Client: The target is a DUF7662 domain-containing protein from Clostridia.

Target sequence: MDINAIVLELMSRIKVLEEKMKALEEKCDLRKTDKPSFPFDKISDKYRSLAEHLYEKWEKRITLSYGEIEAILGFQLPPTAYKIPRSYWANTLTHTYATSWLSVGYKAKVDIDTFTVTFDRSLL

Starting binder: GNYEYLDEKRAEKFFEFLMKEFPEEPDVIDEFMDFIFKNGIFNLSEKELKRLFRKFKREYRRRGLL

The two are predicted to dock like this:
């Protein structure tokens, strides 16, 4: 594997994606930041620290225990995460908190025996 | 057993439905699902589920207005 060739390819793709993201942000940022009818920002915001953690680390695969996730979030995961963990960590945009890993580019996979979550970043 | 598996599958369907129908209420949904689990309330139609959730949300918000 030629690491230098991979890095150059990624840098090129990042530049293209940055331009596309800038255009999309112009469309969508007004809905994200200052809508007066946006009373639930803070509920979505409580998972923002997980998104920031994944983005800052940016490793292809990040494994976090529930305890580590709770420390990052600043609160305990709900009973739902323990009782139906596969549904709780489902990779679907209908779950508003799932945007915290999906929007960064990760997919979650829970290990129900150890209560750990592996976030895997897909490179396309 | 079998009944525990069916209850889990029903709970998963309730959770998926509620997250889709009330995407702005994840905290209330989590509390509601805990209520469902504690009381074993897994035999609900979608209409009954939505009605029960709205009633639950109303009471949850009343308590949360402290």
């Amino acid at each position: 594997m030629d690491i230098n060739a991979i890095v150059l390819e990624l840098m090129s793709r990042i530049k293209v994606l940055e331009e596309k993201m800038k255009a999309l942000e112009e469309k969508c940022d007004l809905r994200k930041t200052d809508k007066p009818s946006f009373p639930f920002d803070k509920i979505s915001d409580k998972y923002r620290s997980l998104a920031e953690h994944l983005y800052e680390k940016w490793e292809k695969r990040i494994t976090l225990s529930y305890g580590e996730i709770e420390a990052i979030l600043g609160f305990q995961l709900p009973p739902t995460a323990y009782k139906i963990p596969r549904s709780y960590w489902a990779n679907t945009l209908t779950h508003t908190y799932a945007t915290s890993w999906l929007s960064v580019g990760y997919k979650a996979k829970v290990d129900i025996d150890t209560f750990t979550v592996t976030f895997d970043r897909s490179l396309l | 057993g079998n009944y525990e598996y069916l209850d889990e599958k029903r709970a998963e369907k309730f959770f998926e439905f509620l997250m889709k129908e009330f995407p702005e209420e994840p905290d209330v949904i989590d509390e509601f699902m805990d209520f469902i689990f504690k009381n074993g309330i897994f035999n609900l139609s979608e209409k009954e589920l939505k009605r029960l959730f709205r009633k639950f949300k109303r009471e949850y918000r009343r308590r949360g207005l402290l």

Consultant: Every structure and binding outcome here is a computed prediction, not a laboratory measurement.

Client: The first round pairs M19E with F37L. In the starting binder, Met19 rests against target His95 and Tyr97, and Phe37 against target Lys83 and Ile84. Does the pair make the binder stickier?

Consultant: No, it is predicted to be far less sticky, with no reliable bound arrangement. A charge beside aromatic rings could be costly, as could shrinking Phe37, but the two effects cannot be separated.

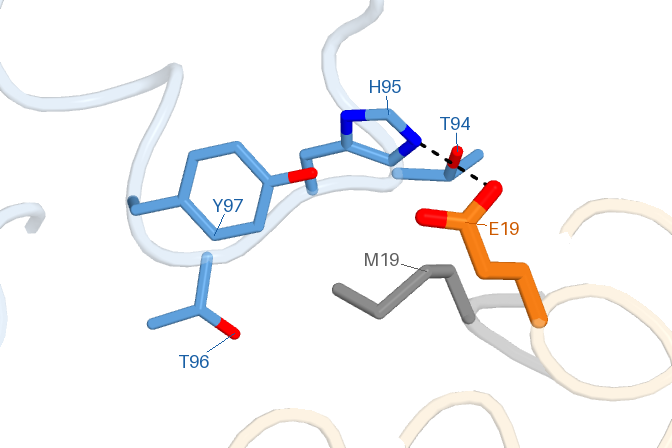
M19E near target His95 and Tyr97, with the old side chain gray, the new one orange and target residues blue. The close-ups each come from a single predicted structure, whose polar contacts are dashed; the text goes by what most predictions agree on, which may be fewer bonds.

Client: Next come E16V, E24L, D30S and F37Y. Glu16 hydrogen-bonds to target His95, Asp30 touches target Pro78 and hydrogen-bonds to Thr80, Phe37 meets target Lys83 and Ile84, and Glu24 has no steady partner. Does complementarity improve?

Consultant: No, modelled binding worsens sharply, and the binder's placement becomes uncertain. Valine cannot keep Glu16's hydrogen bond, and serine may be too short at 30, though any of the four could contribute.

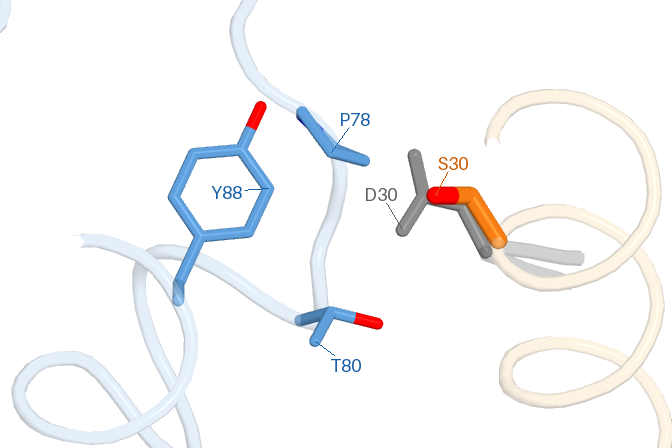
D30S beside target Pro78, Thr80 and Tyr88.

Client: Take F15I with E25Q. Phe15, on the first helix, touches target Thr80, Ile84, Ser87, Tyr88, His95 and Tyr97, while Glu25 sits in a loop without lasting target contact. Does affinity improve?

Consultant: No, predicted affinity drops steeply, leaving no trustworthy complex. Position 15 is the likelier cause, since branched isoleucine cannot reproduce a broad, flat ring.

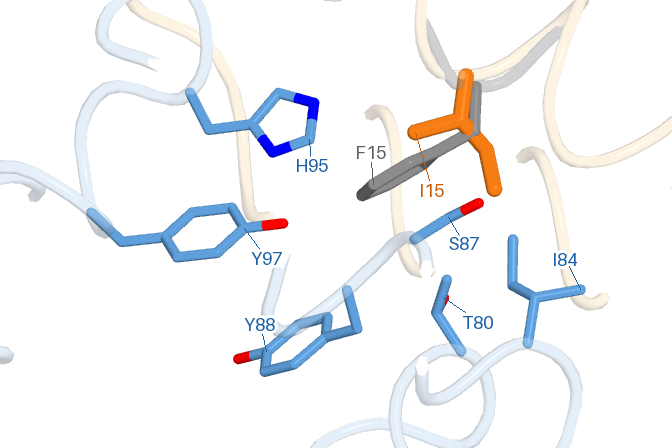
F15I overlaid on the incumbent's pose, among target Thr80, Ile84, Ser87, Tyr88, His95 and Tyr97.

Client: Would E16R, E25W, D34H and R61Q damage the interface? Glu16 has its bond to target His95, Asp34 lies against target Pro79, and neither Glu25 nor Arg61 engages the target steadily.

Consultant: Yes, binding is expected to suffer. Arg16 only grazes target His95, His34 still meets target Pro79, and the other two remain unengaged. The lost hydrogen bond may matter, but it is not isolated.

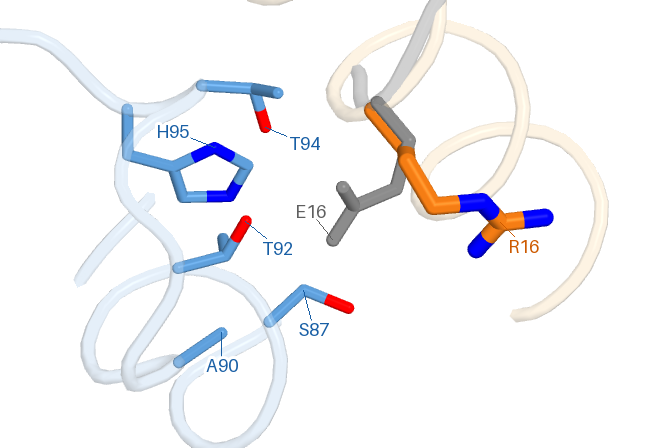
E16R near target Ser87, Thr94 and His95.

Client: Now A11Y, E16H, E25M and D30M. Ala11 just brushes target Ile84, Glu16 bonds to target His95, Glu25 has no partner, and Asp30 meets target Pro78 and Thr80. A gain or a loss?

Consultant: A predicted loss, despite new contacts. Tyr11 hydrogen-bonds to target Thr80 and touches Lys83 and Ile84, His16 bonds to target Ser87, and Met30 spreads across target Pro78, Thr80, Tyr88 and Tyr97. Met25 stays free. However, position 30 loses its hydrogen bond, and Phe15 leaves target Tyr88, His95 and Tyr97. The added bulk may displace more useful interactions than it supplies.

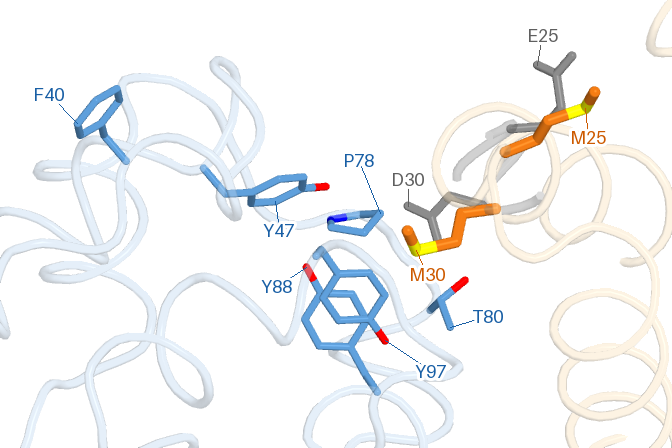
D30M and E25M, with target Pro78, Thr80, Tyr88 and Tyr97.

Client: Do E12L and R61K make the binder stickier? Glu12 lies against target Ile84 and Ser87, while Arg61, on the third helix, has no regular target contact.

Consultant: No, the prediction is much less sticky, with no convincing docked structure. Leucine might seem suited to target Ile84, but the neighboring serine may favor a polar partner. R61K is conservative, though not ruled out.

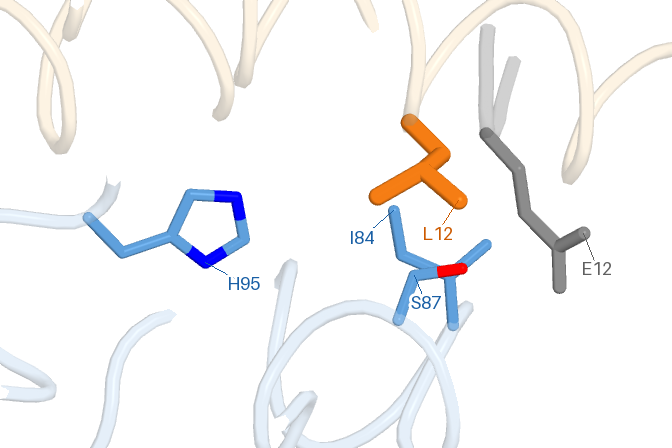
E12L beside target Ile84, Ser87 and His95.

Client: What about F15L alone, replacing the ring that spans the target from Thr80 and Ile84 to His95 and Tyr97? Does the fit improve?

Consultant: No, computed binding worsens. Leu15 keeps only target Ile84 and Ser87. Binder Asp30 trades its hydrogen bond to target Thr80 for a salt bridge with Lys46, and binder Pro26 settles against target Tyr97. This single mutation suggests that hydrophobicity is not enough at 15, and that the ring's reach matters.

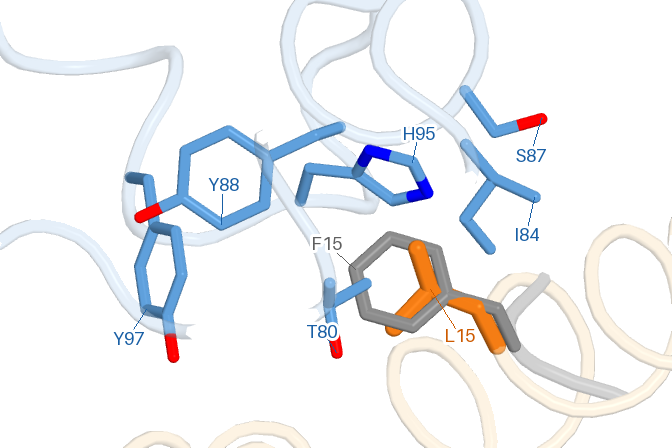
F15L among target Thr80, Ile84, Ser87, Tyr88, His95 and Tyr97.

Client: Can you tell me whether A11L with E12T improves affinity? Ala11 skims target Ile84, and Glu12 rests on target Ile84 and Ser87.

Consultant: No, predicted affinity drops. Leu11 still only skims, and Thr12 hardly reaches either partner. Binder Asp30 also loses its bond to target Thr80, and Phe37 leaves target Ile84. Threonine is polar but probably too short here.

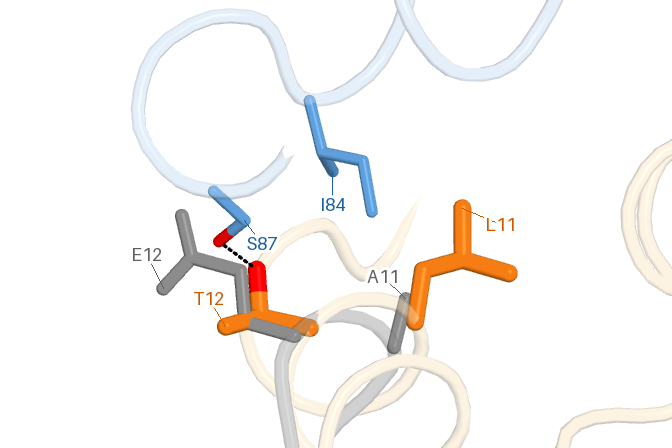
E12T and A11L beside target Ile84 and Ser87.

Client: Would E12L, E24I, E25L and P26Q harm the interface? Glu12 meets target Ile84 and Ser87, the two loop glutamates have no steady partners, and Pro26 lightly touches target Thr96 and Tyr97.

Consultant: Yes, modelled binding suffers badly, and no dependable pose emerges. Both variants carrying E12L fare this way, which casts suspicion on it, although a greasier loop or the missing proline could contribute.

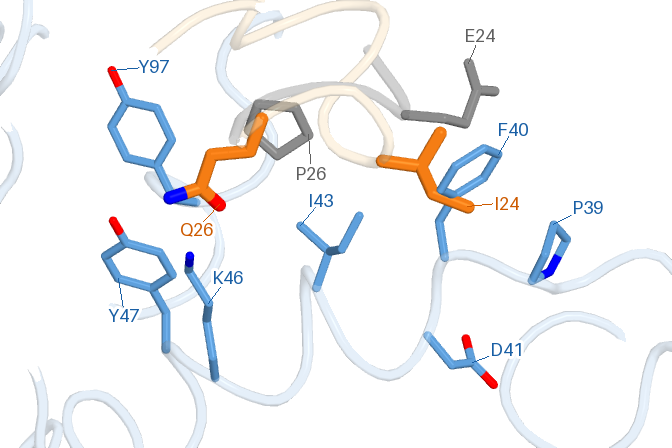
P26Q and E24I overlaid on the incumbent's pose, near target Lys46, Tyr47 and Tyr97.

Client: F15G removes the side chain lying among target Ile84, Ser87, His95 and their neighbors. Would that be a gain or a loss?

Consultant: A large predicted loss, with no well-defined complex. Glycine presumably leaves a cavity, and its flexibility may also weaken the helix.

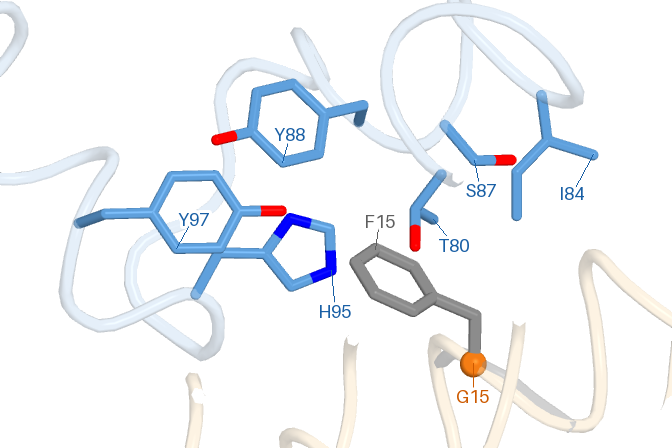
F15G overlaid on the incumbent's pose, facing target Thr80, Ile84, Ser87, Tyr88, His95 and Tyr97.

Client: On the second helix, Asp27 forms a salt bridge with target Lys46, and Asp34 touches target Pro79. Do D27W and D34Y make the binder stickier?

Consultant: No, it is predicted to be far less sticky, and its position is unresolved. Two small acids become bulky aromatics, so the forfeited salt bridge, crowding or both could be responsible.

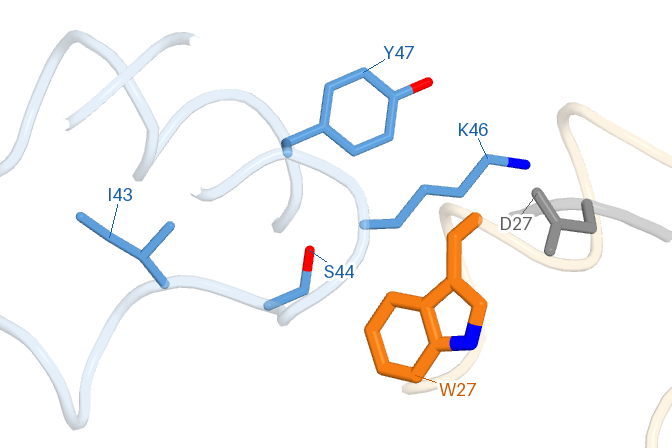
D27W near target Ile43, Ser44, Lys46 and Tyr47.

Client: On that same helix, consider P26E and D30H. Pro26 grazes target Thr96 and Tyr97, while Asp30 touches target Pro78 and hydrogen-bonds to Thr80. Does complementarity improve?

Consultant: Yes, predicted binding improves, and this becomes the incumbent. Glu26 hydrogen-bonds to target Tyr47 and Thr96 and lies against Tyr47 and Tyr97. His30 keeps the bond to target Thr80 while nestling against Pro78, Thr80 and Tyr88. Binder Met33 now reaches target Thr80, though Phe15 lets go of target Tyr88 and Tyr97. Histidine plausibly combines packing with the hydrogen bond that methionine lacked, but the credit belongs to the pair.

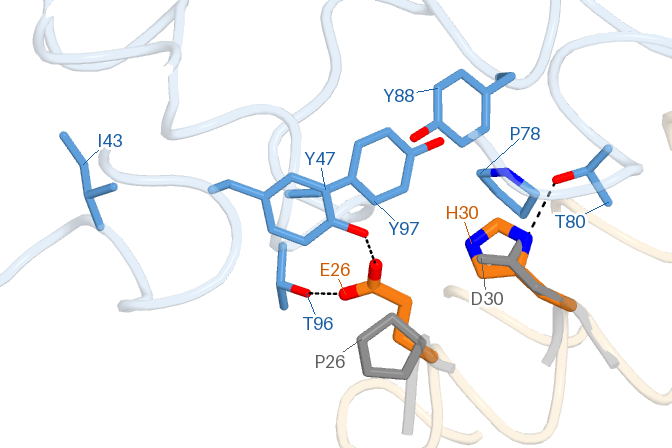
D30H and P26E with target Tyr47, Pro78, Thr80, Tyr88, Thr96 and Tyr97.

Client: With those two carried forward, does M33I improve affinity? Met33 sits against target Thr80.

Consultant: Yes, computed affinity improves, so Ile33 joins the incumbent. It touches the same threonine, and the contacts do not explain the gain. Perhaps a less flexible side chain gives up less freedom on binding.

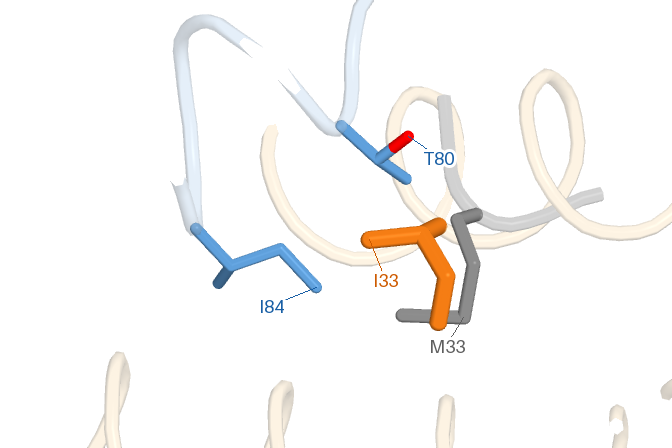
M33I beside target Thr80 and Ile84.

Client: Would F15Y, E26Q, H30R and I33L damage the interface? Phe15 now touches target Thr80, Ile84, Ser87 and His95. Glu26 engages target Thr96 and Tyr97, His30 meets target Pro78, Thr80 and Tyr88, and Ile33 also meets that threonine.

Consultant: Yes, binding is expected to suffer greatly, with no credible pose remaining. An added hydroxyl, a lost negative charge, a long cation and shifted branching all arrive around one patch. They may disrupt a close fit, but none can be singled out.

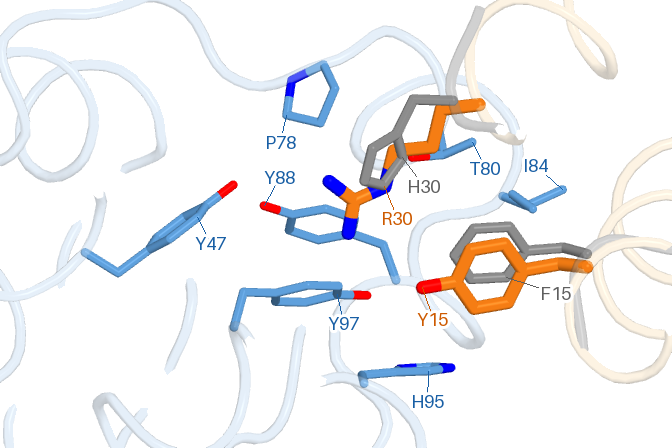
H30R and F15Y overlaid on the incumbent's pose, with target Pro78, Thr80, Ile84, Tyr88 and His95.

Client: Lys50, on the binder's third helix, has no steady target contact. Is K50E a gain or a loss?

Consultant: Neither, as predicted binding is about the same, and the incumbent keeps Lys50. Glu50 is equally unengaged, probably too distant for the charge reversal to matter.

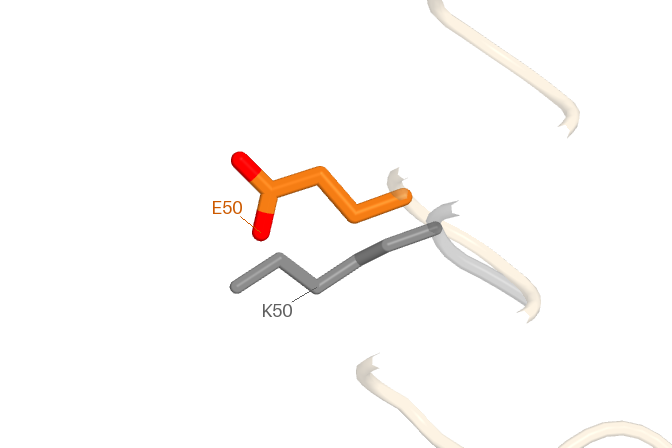
K50E, with no target residue close enough to draw.

Client: Do E8I, E16M, K20R and E24G make the binder stickier? Glu8 brushes target Lys83, Ile84 and Pro85, Glu16 bonds to target His95, Lys20 touches target Thr94, and Glu24 has no partner.

Consultant: Yes, it is predicted to be stickier, and all four are kept. Met16 lies against target Ser87 and His95, Ile8 only brushes target Lys83 and Ile84, and neither Arg20 nor Gly24 makes lasting contact. Binder Asp34 gains a salt bridge with target Lys83, while Glu26 leaves target Tyr97 to press against Thr96 and bond to its backbone. The hydrogen bond at 16 is evidently dispensable here. Methionine's packing may compensate, though no mutation is isolated.

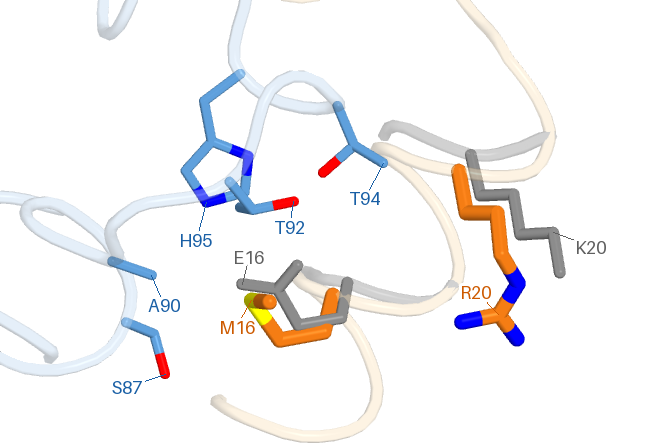
E16M and K20R near target Ser87, Thr94 and His95.

Client: Which design is best overall?

Consultant: This last incumbent, carrying E8I, E16M, K20R, E24G, P26E, D30H and M33I. Its modelled interface is confident, and its predicted binding is far better than the starting binder's.

Final binder: GNYEYLDIKRAEKFFMFLMREFPGEEDVIHEFIDFIFKNGIFNLSEKELKRLFRKFKREYRRRGLL

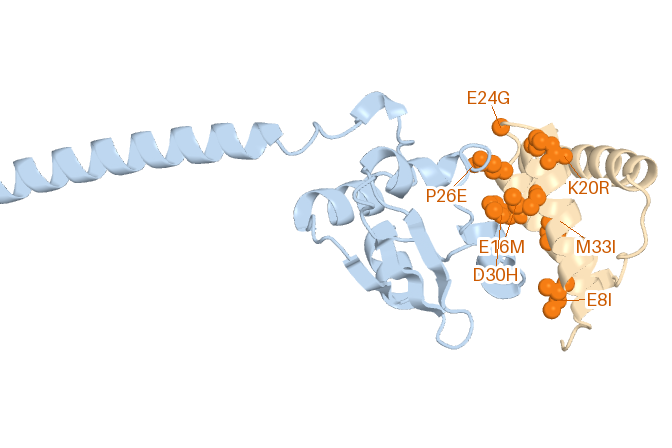
The final complex, target pale blue and binder pale orange, with side chains that differ from the start as orange spheres.

Client: What does this target want from a binder?

Consultant: The predictions favor two helices covering a mixed polar and hydrophobic surface. On the first, they favor phenylalanine at 15 against target Thr80, Ile84, Ser87 and His95. Around it sit a long polar Glu12 by target Ile84 and Ser87, and flexible, nonpolar Met16 and Met19 against target His95.

On the second, they favor Glu26 hydrogen-bonding to target Thr96, His30 both packing and bonding at target Thr80, compact Ile33 beside it, and aromatic Phe37 over target Lys83 and Ile84. The acids Asp27 and Asp34 pair with target Lys46 and Lys83, respectively.

The clearest thing to avoid is a smaller, nonaromatic residue at 15. With less certainty, because these mutations come in groups, the predictions also disfavor leucine or threonine at 12, a negative charge at 19, and bulky aromatics in place of the two aspartates.